Side-chain replacements in a nanobody against a bacterial CHC2 zinc finger domain-containing protein

Target sequence: MARIPDSEIERLRVEVSLARLVEASGVKLVQRGAEMVGACPFHADDTPSLSVSVAKNLFRCFGCDAGGGPIDWMMKREGVSFRHAVELLR

Starting nanobody, numbered sequentially along the chain: QVQLVESGGGSVQAGGSLRLSCAASGNISLVKAMGWFRQGPGKEREGVASIITRNGKTYYTDSVKGRFTISQDNAKNTIYLQMNSLKPEDTAMYFCAGYPGIFFGEIKEEDFNYWGRGTQVTVSS

Predicted starting complex, target first:
Amino acid sequence: MARIPDSEIERLRVEVSLARLVEASGVKLVQRGAEMVGACPFHADDTPSLSVSVAKNLFRCFGCDAGGGPIDWMMKREGVSFRHAVELLR
Amino acid sequence: QVQLVESGGGSVQAGGSLRLSCAASGNISLVKAMGWFRQGPGKEREGVASIITRNGKTYYTDSVKGRFTISQDNAKNTIYLQMNSLKPEDTAMYFCAGYPGIFFGEIKEEDFNYWGRGTQVTVSS
């Protein structure tokens, strides 16, 4: 019975800046209109295919099936469980 | 709070069929994928099947492919597991689980945040 409160999940998705996490993990983002674009770290990528929406606080990759918010980024980038990602972002 | 309630378990002879249901209630907008896990006698819990709520994409463990089908009815916030050609090794407590993150392929048991109490399936030889 290891359950993370719903309010904690909702809070992290709104309050943790995804763009900052993405840049802190070594991905260079360049402003392209309303979104920021960079190389996706989750697949081999010679072309910038990662898009980050600051307004929505979401990323997605047009070259692979990656996408989500800050928790999902942390899970995939650090190779940790959902619970561990939440703990890292507290 | 998200709640998951399983039903449809029971006893059946080998070769038979059962259909499990799992109804989700509460703060269901947090649930991005749902799945079935099972735990047989003296065994660790293992993933059986999962489905991504938004697009209906499904995944199955190899031992049930071709025999089990996961499906969803989003109007009722319910998933199903149709289990055909049942074998004695399918005997287990079956648990419904909910995943609040976006799915990046196979979802591990440790990623699920919401769990039902389980429903027993017993397959006699």

None of these binders has been made or tested, and every structure and binding effect is a prediction.

Step 1. With Pro100Glu/Gly101Asn, the nanobody's engagement with the target likely fades. In CDR3, Pro100 rests against target Ile9 and Phe82 and hydrogen-bonds through its backbone to target Arg13, while Gly101 grazes target Arg13, Asp72 and Phe82. Polar side chains may suit this partly hydrophobic spot poorly, but the variant has no reliable pose, and we cannot separate the two replacements. The starting design remains the current lead.

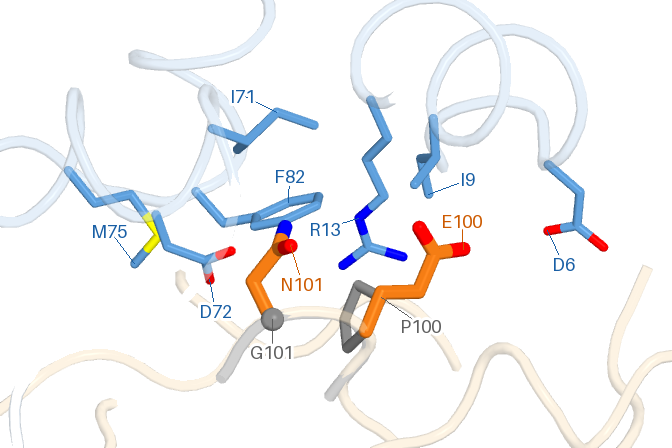
Pro100Glu/Gly101Asn, laid onto the earlier pose near target Ile9, Arg13 and Phe82, with old side chains gray, new ones orange and target residues blue. Dashes in these pictures mark polar contacts in a single prediction; only those that persist from model to model count as bonds in the text.

Step 2. Tyr99Asn likely makes the nanobody a looser binder than the current lead. The CDR3 tyrosine lies against target Met75, and the variant cannot be placed with confidence. A small amide probably cannot replace that aromatic surface, and Tyr99 stays.

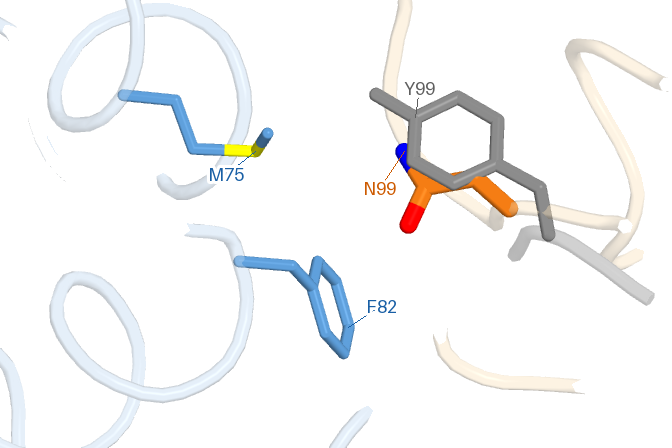
Tyr99Asn beside target Met75 and Phe82.

Step 3. In binding the target, Ile102Asn/Asp111Tyr is presumably inferior to the current lead. In CDR3, Ile102 covers target Gly67 and Gly68 and makes a backbone hydrogen bond to target Asp72, while Asp111 hydrogen-bonds to the backbone of target Phe82. No dependable pose emerges, and either replacement could be responsible.

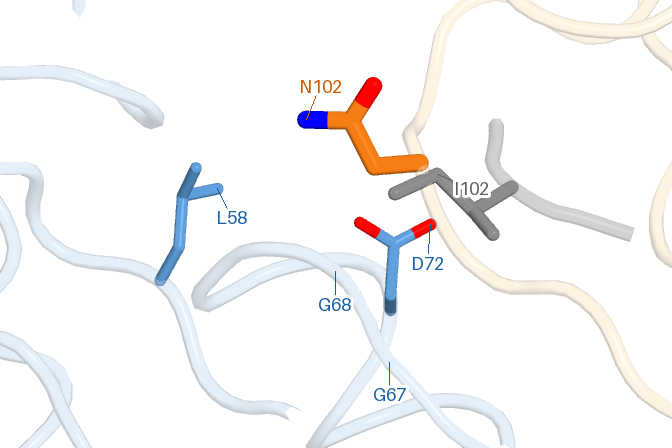
Ile102Asn near target Gly67, Gly68 and Asp72.

Step 4. Next is Gly101Asp, whose predicted binding is weaker than the current lead's. Its pose is uncertain, but a carboxylate here would likely crowd the space glycine leaves and sit near another negative charge, target Asp72.

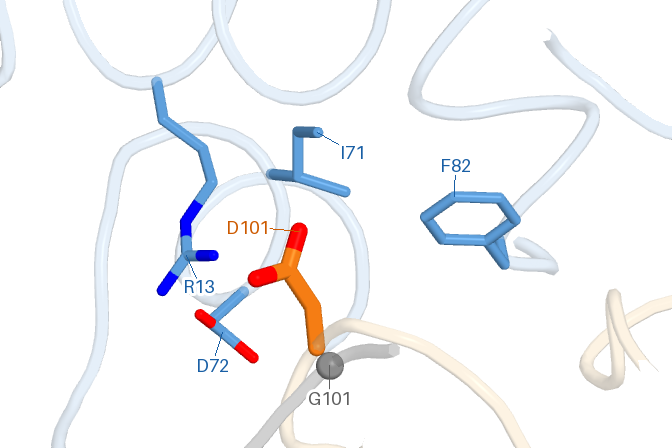
Gly101Asp among target Arg13, Ile71, Asp72 and Phe82.

Step 5. The Asp111Leu variant, modelled with the target, is seemingly a weaker binder. There is no trustworthy pose, but leucine's side chain cannot reproduce the hydrogen bond to the backbone of target Phe82. That bond may be an important anchor.

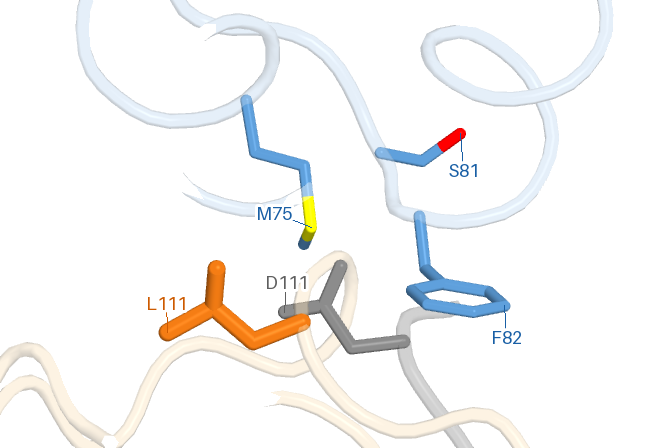
Asp111Leu near target Ser81 and Phe82.

Step 6. Predicted binding by Leu30Met surpasses that of the current lead. In CDR1, leucine touches Asp6 and Glu10 on a target helix. Methionine keeps both and also reaches target Ile9, while binder Asn27 gains a hydrogen bond to target Asp6. The longer, flexible side chain plausibly extends the hydrophobic contact, and this variant becomes the current lead.

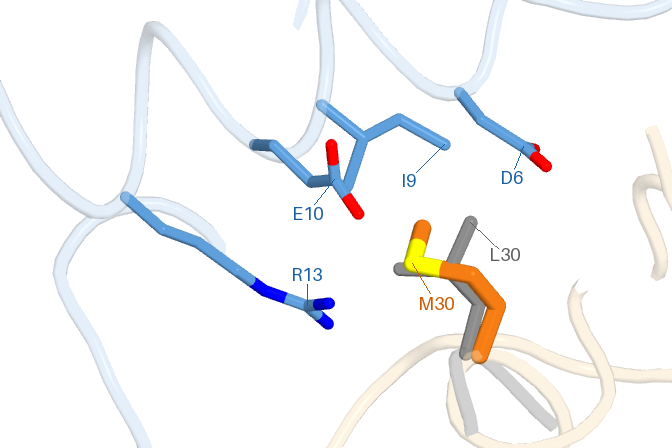
Leu30Met against target Asp6, Ile9 and Glu10.

Step 7. With Gly101Thr, engagement likely fades sharply. Glycine's light touch on the target gives way to an unresolved pose. Since neutral threonine fares badly as well as aspartate, the trouble is probably limited room or a backbone shape that needs glycine.

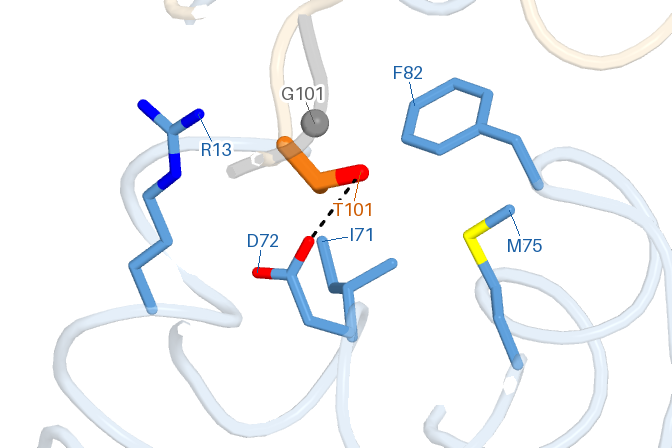
Gly101Thr among target Arg13, Asp72 and Phe82.

Step 8. Ile102Ser/Glu110Asp likely makes a tighter binder than the current lead. Ser102 keeps the backbone hydrogen bond to target Asp72 but gives up isoleucine's packing on target Arg13 and Gly68. Also in CDR3, Glu110 leans on target Ser81, whereas Asp110 only brushes Ser81, Phe82 and Arg83. Binder Phe104 loses target Ala66. These thinner contacts do not explain the gain, and neither replacement can claim it alone. We carry both forward.

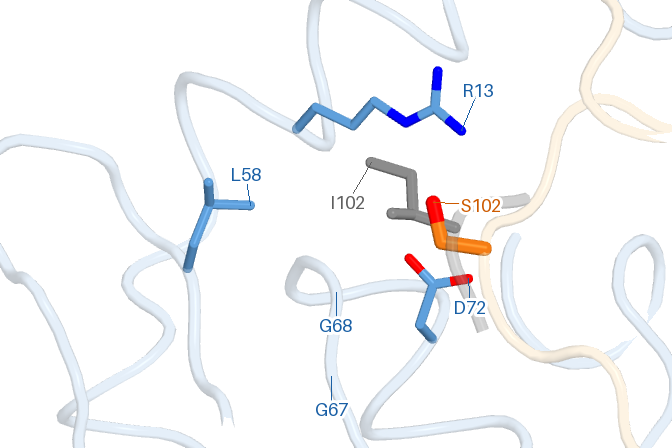
Ile102Ser near target Arg13, Gly68 and Asp72.

Step 9. For binding, Lys32Glu is presumably far inferior to the current lead. This CDR1 lysine makes no lasting contact with the target, and the variant has no convincing pose, so contacts offer no explanation. Reversing the charge might disturb the binder's loops or repel acidic target residues from a distance.

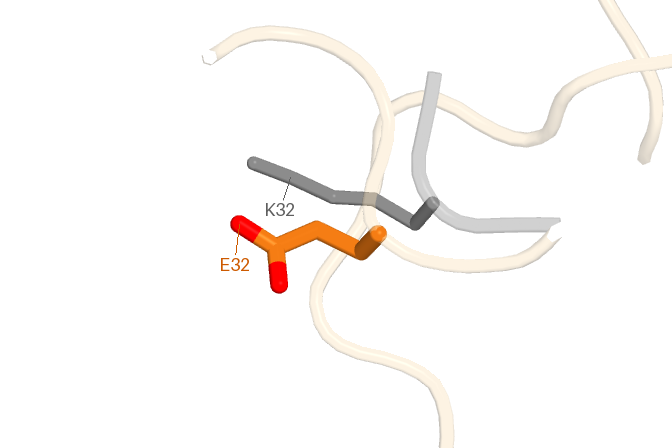
Lys32Glu, with no target residue close enough to draw.

Step 10. We turn to Phe103Ile, whose computed binding is much stronger than the current lead's. The CDR3 phenylalanine packs against target Met75 and Lys76, with a backbone hydrogen bond to target Asp72. Isoleucine loses that bond but nestles against all three residues. A compact, branched side chain seems to fit this helix better than a ring, and the variant becomes the current lead.

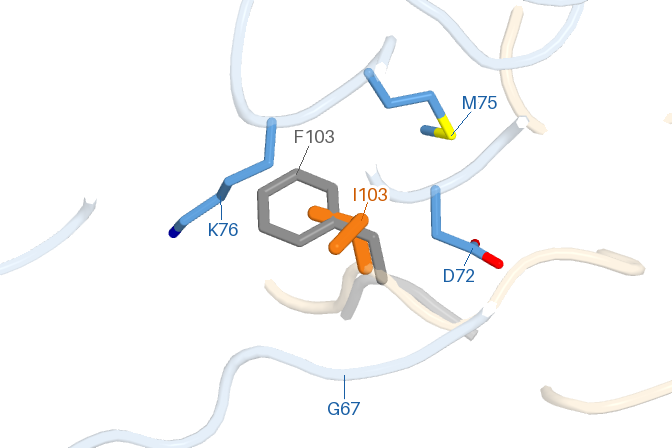
Phe103Ile against target Asp72, Met75 and Lys76.

Step 11. The modelled Asp110Phe/Asp111Lys variant appears to be a much weaker binder. In the current lead, Asp110 pairs backbone to backbone with target Arg83, and Asp111 bonds to the backbone of target Phe82. The variant's placement is unreliable. Losing both acids near a target arginine could be costly, though their shares are unknown.

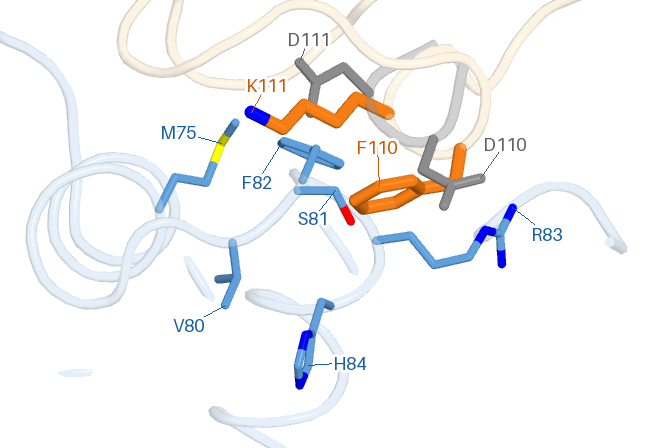
Asp110Phe/Asp111Lys, laid onto the earlier pose near target Ser81, Phe82 and Arg83.

Step 12. Predicted binding by Gly101Glu/Ser102Arg trails far behind the current lead's. Glu101 forms a salt bridge with target Arg13 and packs on target Ile71, Asp72 and Phe82, but brings like charges together at Asp72. Arg102 keeps serine's backbone bond and adds hydrogen bonds to the backbone of target Asp65 and Gly67. Meanwhile binder Ile103 loses its hold on the target helix, where binder Phe104 now makes contact. The added bulk apparently shifts the loop, at a cost the new bonds do not repay.

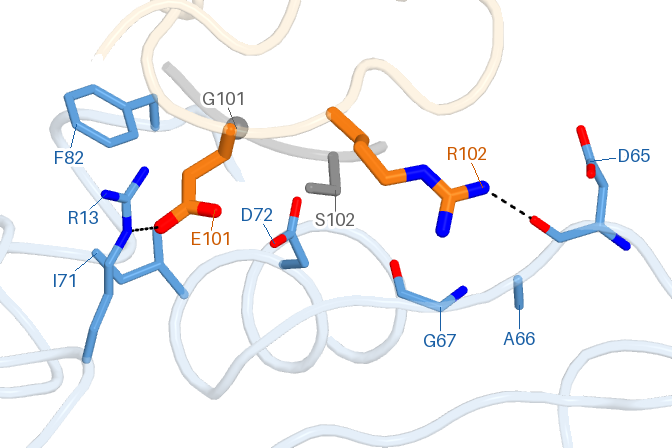
Gly101Glu/Ser102Arg near target Arg13, Asp65, Gly67 and Asp72.

Step 13. With Ser102His, engagement likely drops steeply. Histidine retains the backbone bond to target Asp72, adds another hydrogen bond to it, and presses on target Gly68 and Asp72. Binder Ile103 gains a backbone bond to that aspartate but leaves target Met75. We can infer that a ring here may dislodge its neighbor's hydrophobic packing.

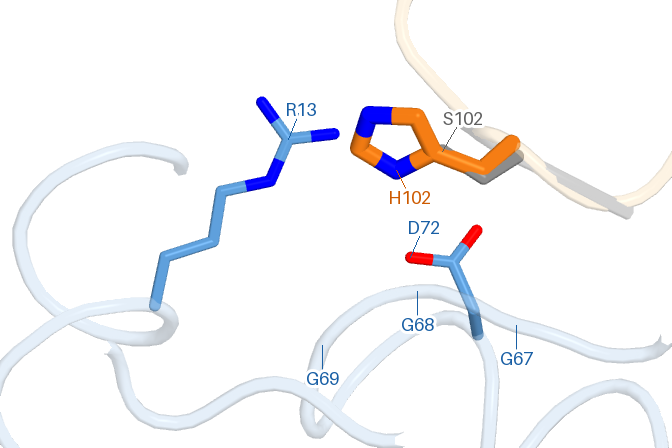
Ser102His beside target Gly68 and Asp72.

Step 14. Asn27Tyr likely makes the binder neither tighter nor looser. In CDR1, asparagine hydrogen-bonds to target Asp6, whereas tyrosine lies across target Asp6 and Glu10 and bonds to Glu10. This looks like an even trade, and the current lead keeps Asn27.

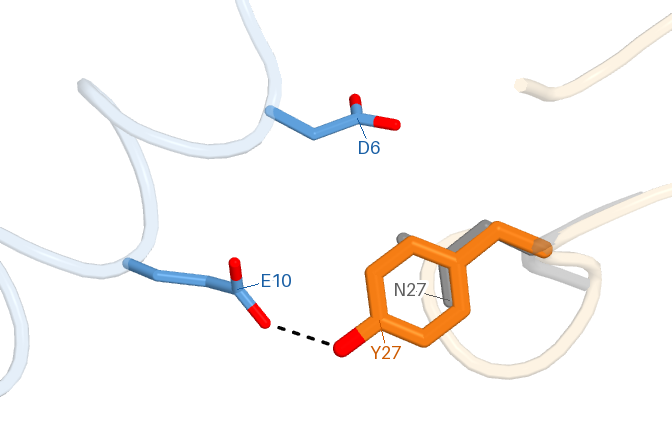
Asn27Tyr beside target Asp6 and Glu10.

Step 15. As a binder, Asn113Tyr is presumably far inferior to the current lead. The CDR3 asparagine sits against target Arg3 and Ile4 and hydrogen-bonds to the Ile4 backbone. Tyrosine keeps the bond but packs on target Phe82 instead. Despite new contacts elsewhere, binder Val2 loses its bond to target Arg3, binder Pro100 leaves target Ile9, and binder Ile103 leaves target Asp72. The larger side chain seems to unseat the nanobody.

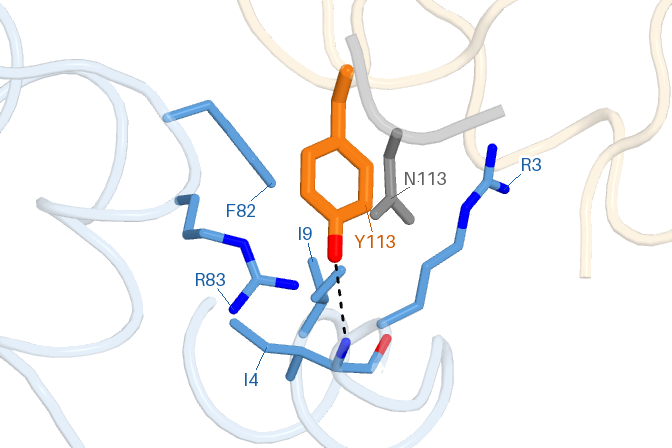
Asn113Tyr among target Arg3, Ile4 and Phe82.

Step 16. Now consider Ile103Trp/Tyr114Trp, whose expected binding is much weaker than the current lead's. Trp103 touches target Ala66 and Lys76 and makes a backbone bond to target Asp72, but abandons target Met75, as does binder Tyr99. In CDR3, Trp114 preserves tyrosine's contacts with target Arg3 and Asp6 and adds target Ile9, while binder Asn27 loses its bond to Asp6. Uncovering Met75 may matter, but we cannot blame either tryptophan alone.

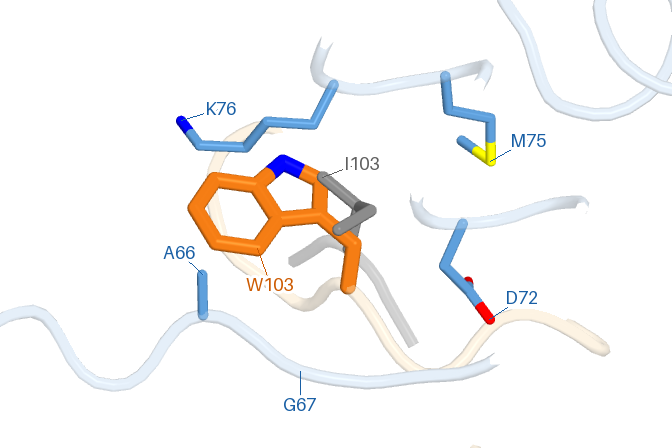
Ile103Trp near target Ala66, Asp72, Met75 and Lys76.

Step 17. In the model, Gly101Val/Asn113Gln is seemingly a far weaker binder. Valine fills glycine's space against target Ile71, Asp72, Met75 and Phe82. Gln113 keeps the bond to the target Ile4 backbone, trades packing on Ile4 for target Phe82, and bonds to target Arg83. However, binder Val2 and Asn27 lose their hydrogen bonds, binder Ile103 leaves target Asp72, and binder Lys32 approaches the like-charged target Arg13. Either enlargement could be forcing this rearrangement.

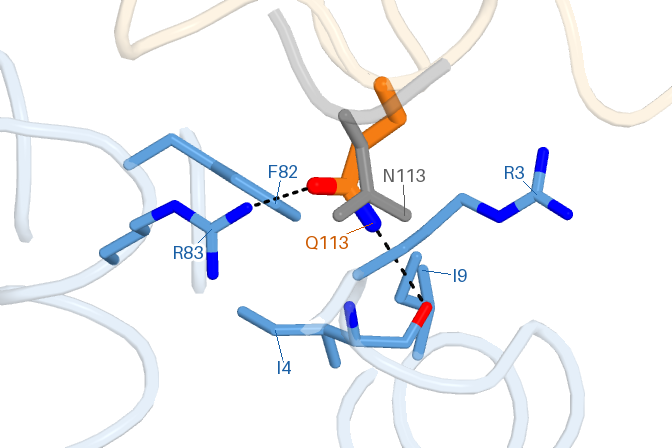
Asn113Gln among target Arg3, Ile4, Phe82 and Arg83.

The best design overall comes from step 10 and carries Leu30Met/Ile102Ser/Phe103Ile/Glu110Asp. It has a confidently modelled interface and is predicted to bind far better than the starting nanobody.

Final sequence: QVQLVESGGGSVQAGGSLRLSCAASGNISMVKAMGWFRQGPGKEREGVASIITRNGKTYYTDSVKGRFTISQDNAKNTIYLQMNSLKPEDTAMYFCAGYPGSIFGEIKEDDFNYWGRGTQVTVSS

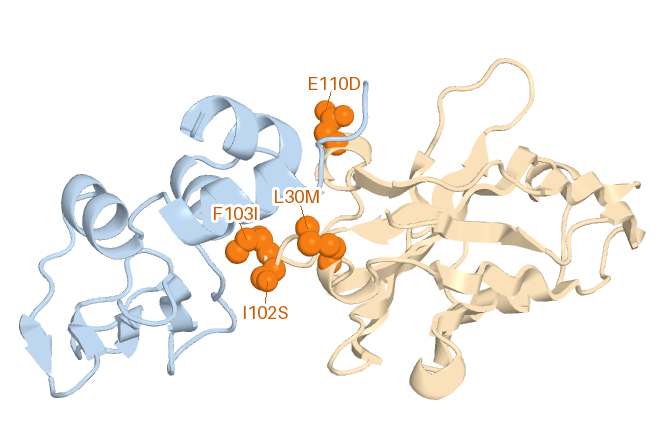
The final complex, with the target pale blue, the binder pale orange and side chains that differ from the start as orange spheres.

So what does this target want? The predictions favor well-fitted hydrophobic contact: binder Met30 and Pro100 on target Ile9, binder Tyr99 and Pro100 on target Phe82, and binder Tyr99 and Ile103 on target Met75. Around this core they favor compact polar residues, with binder Ser102 bonding through its backbone to target Asp72, and binder Asp110, Asp111 and Asn113 to the target backbone at Arg83, Phe82 and Ile4. Binder Tyr114 and Asn27 hold target Asp6, though tyrosine serves about equally at 27.

The predictions argue against any side chain tried at binder Gly101, rings at 102, 103 or 113, shrinking Tyr99 to asparagine, removing Asp111, and reversing the charge of Lys32. They favor preserving the seating of CDR3 over adding contacts that displace it.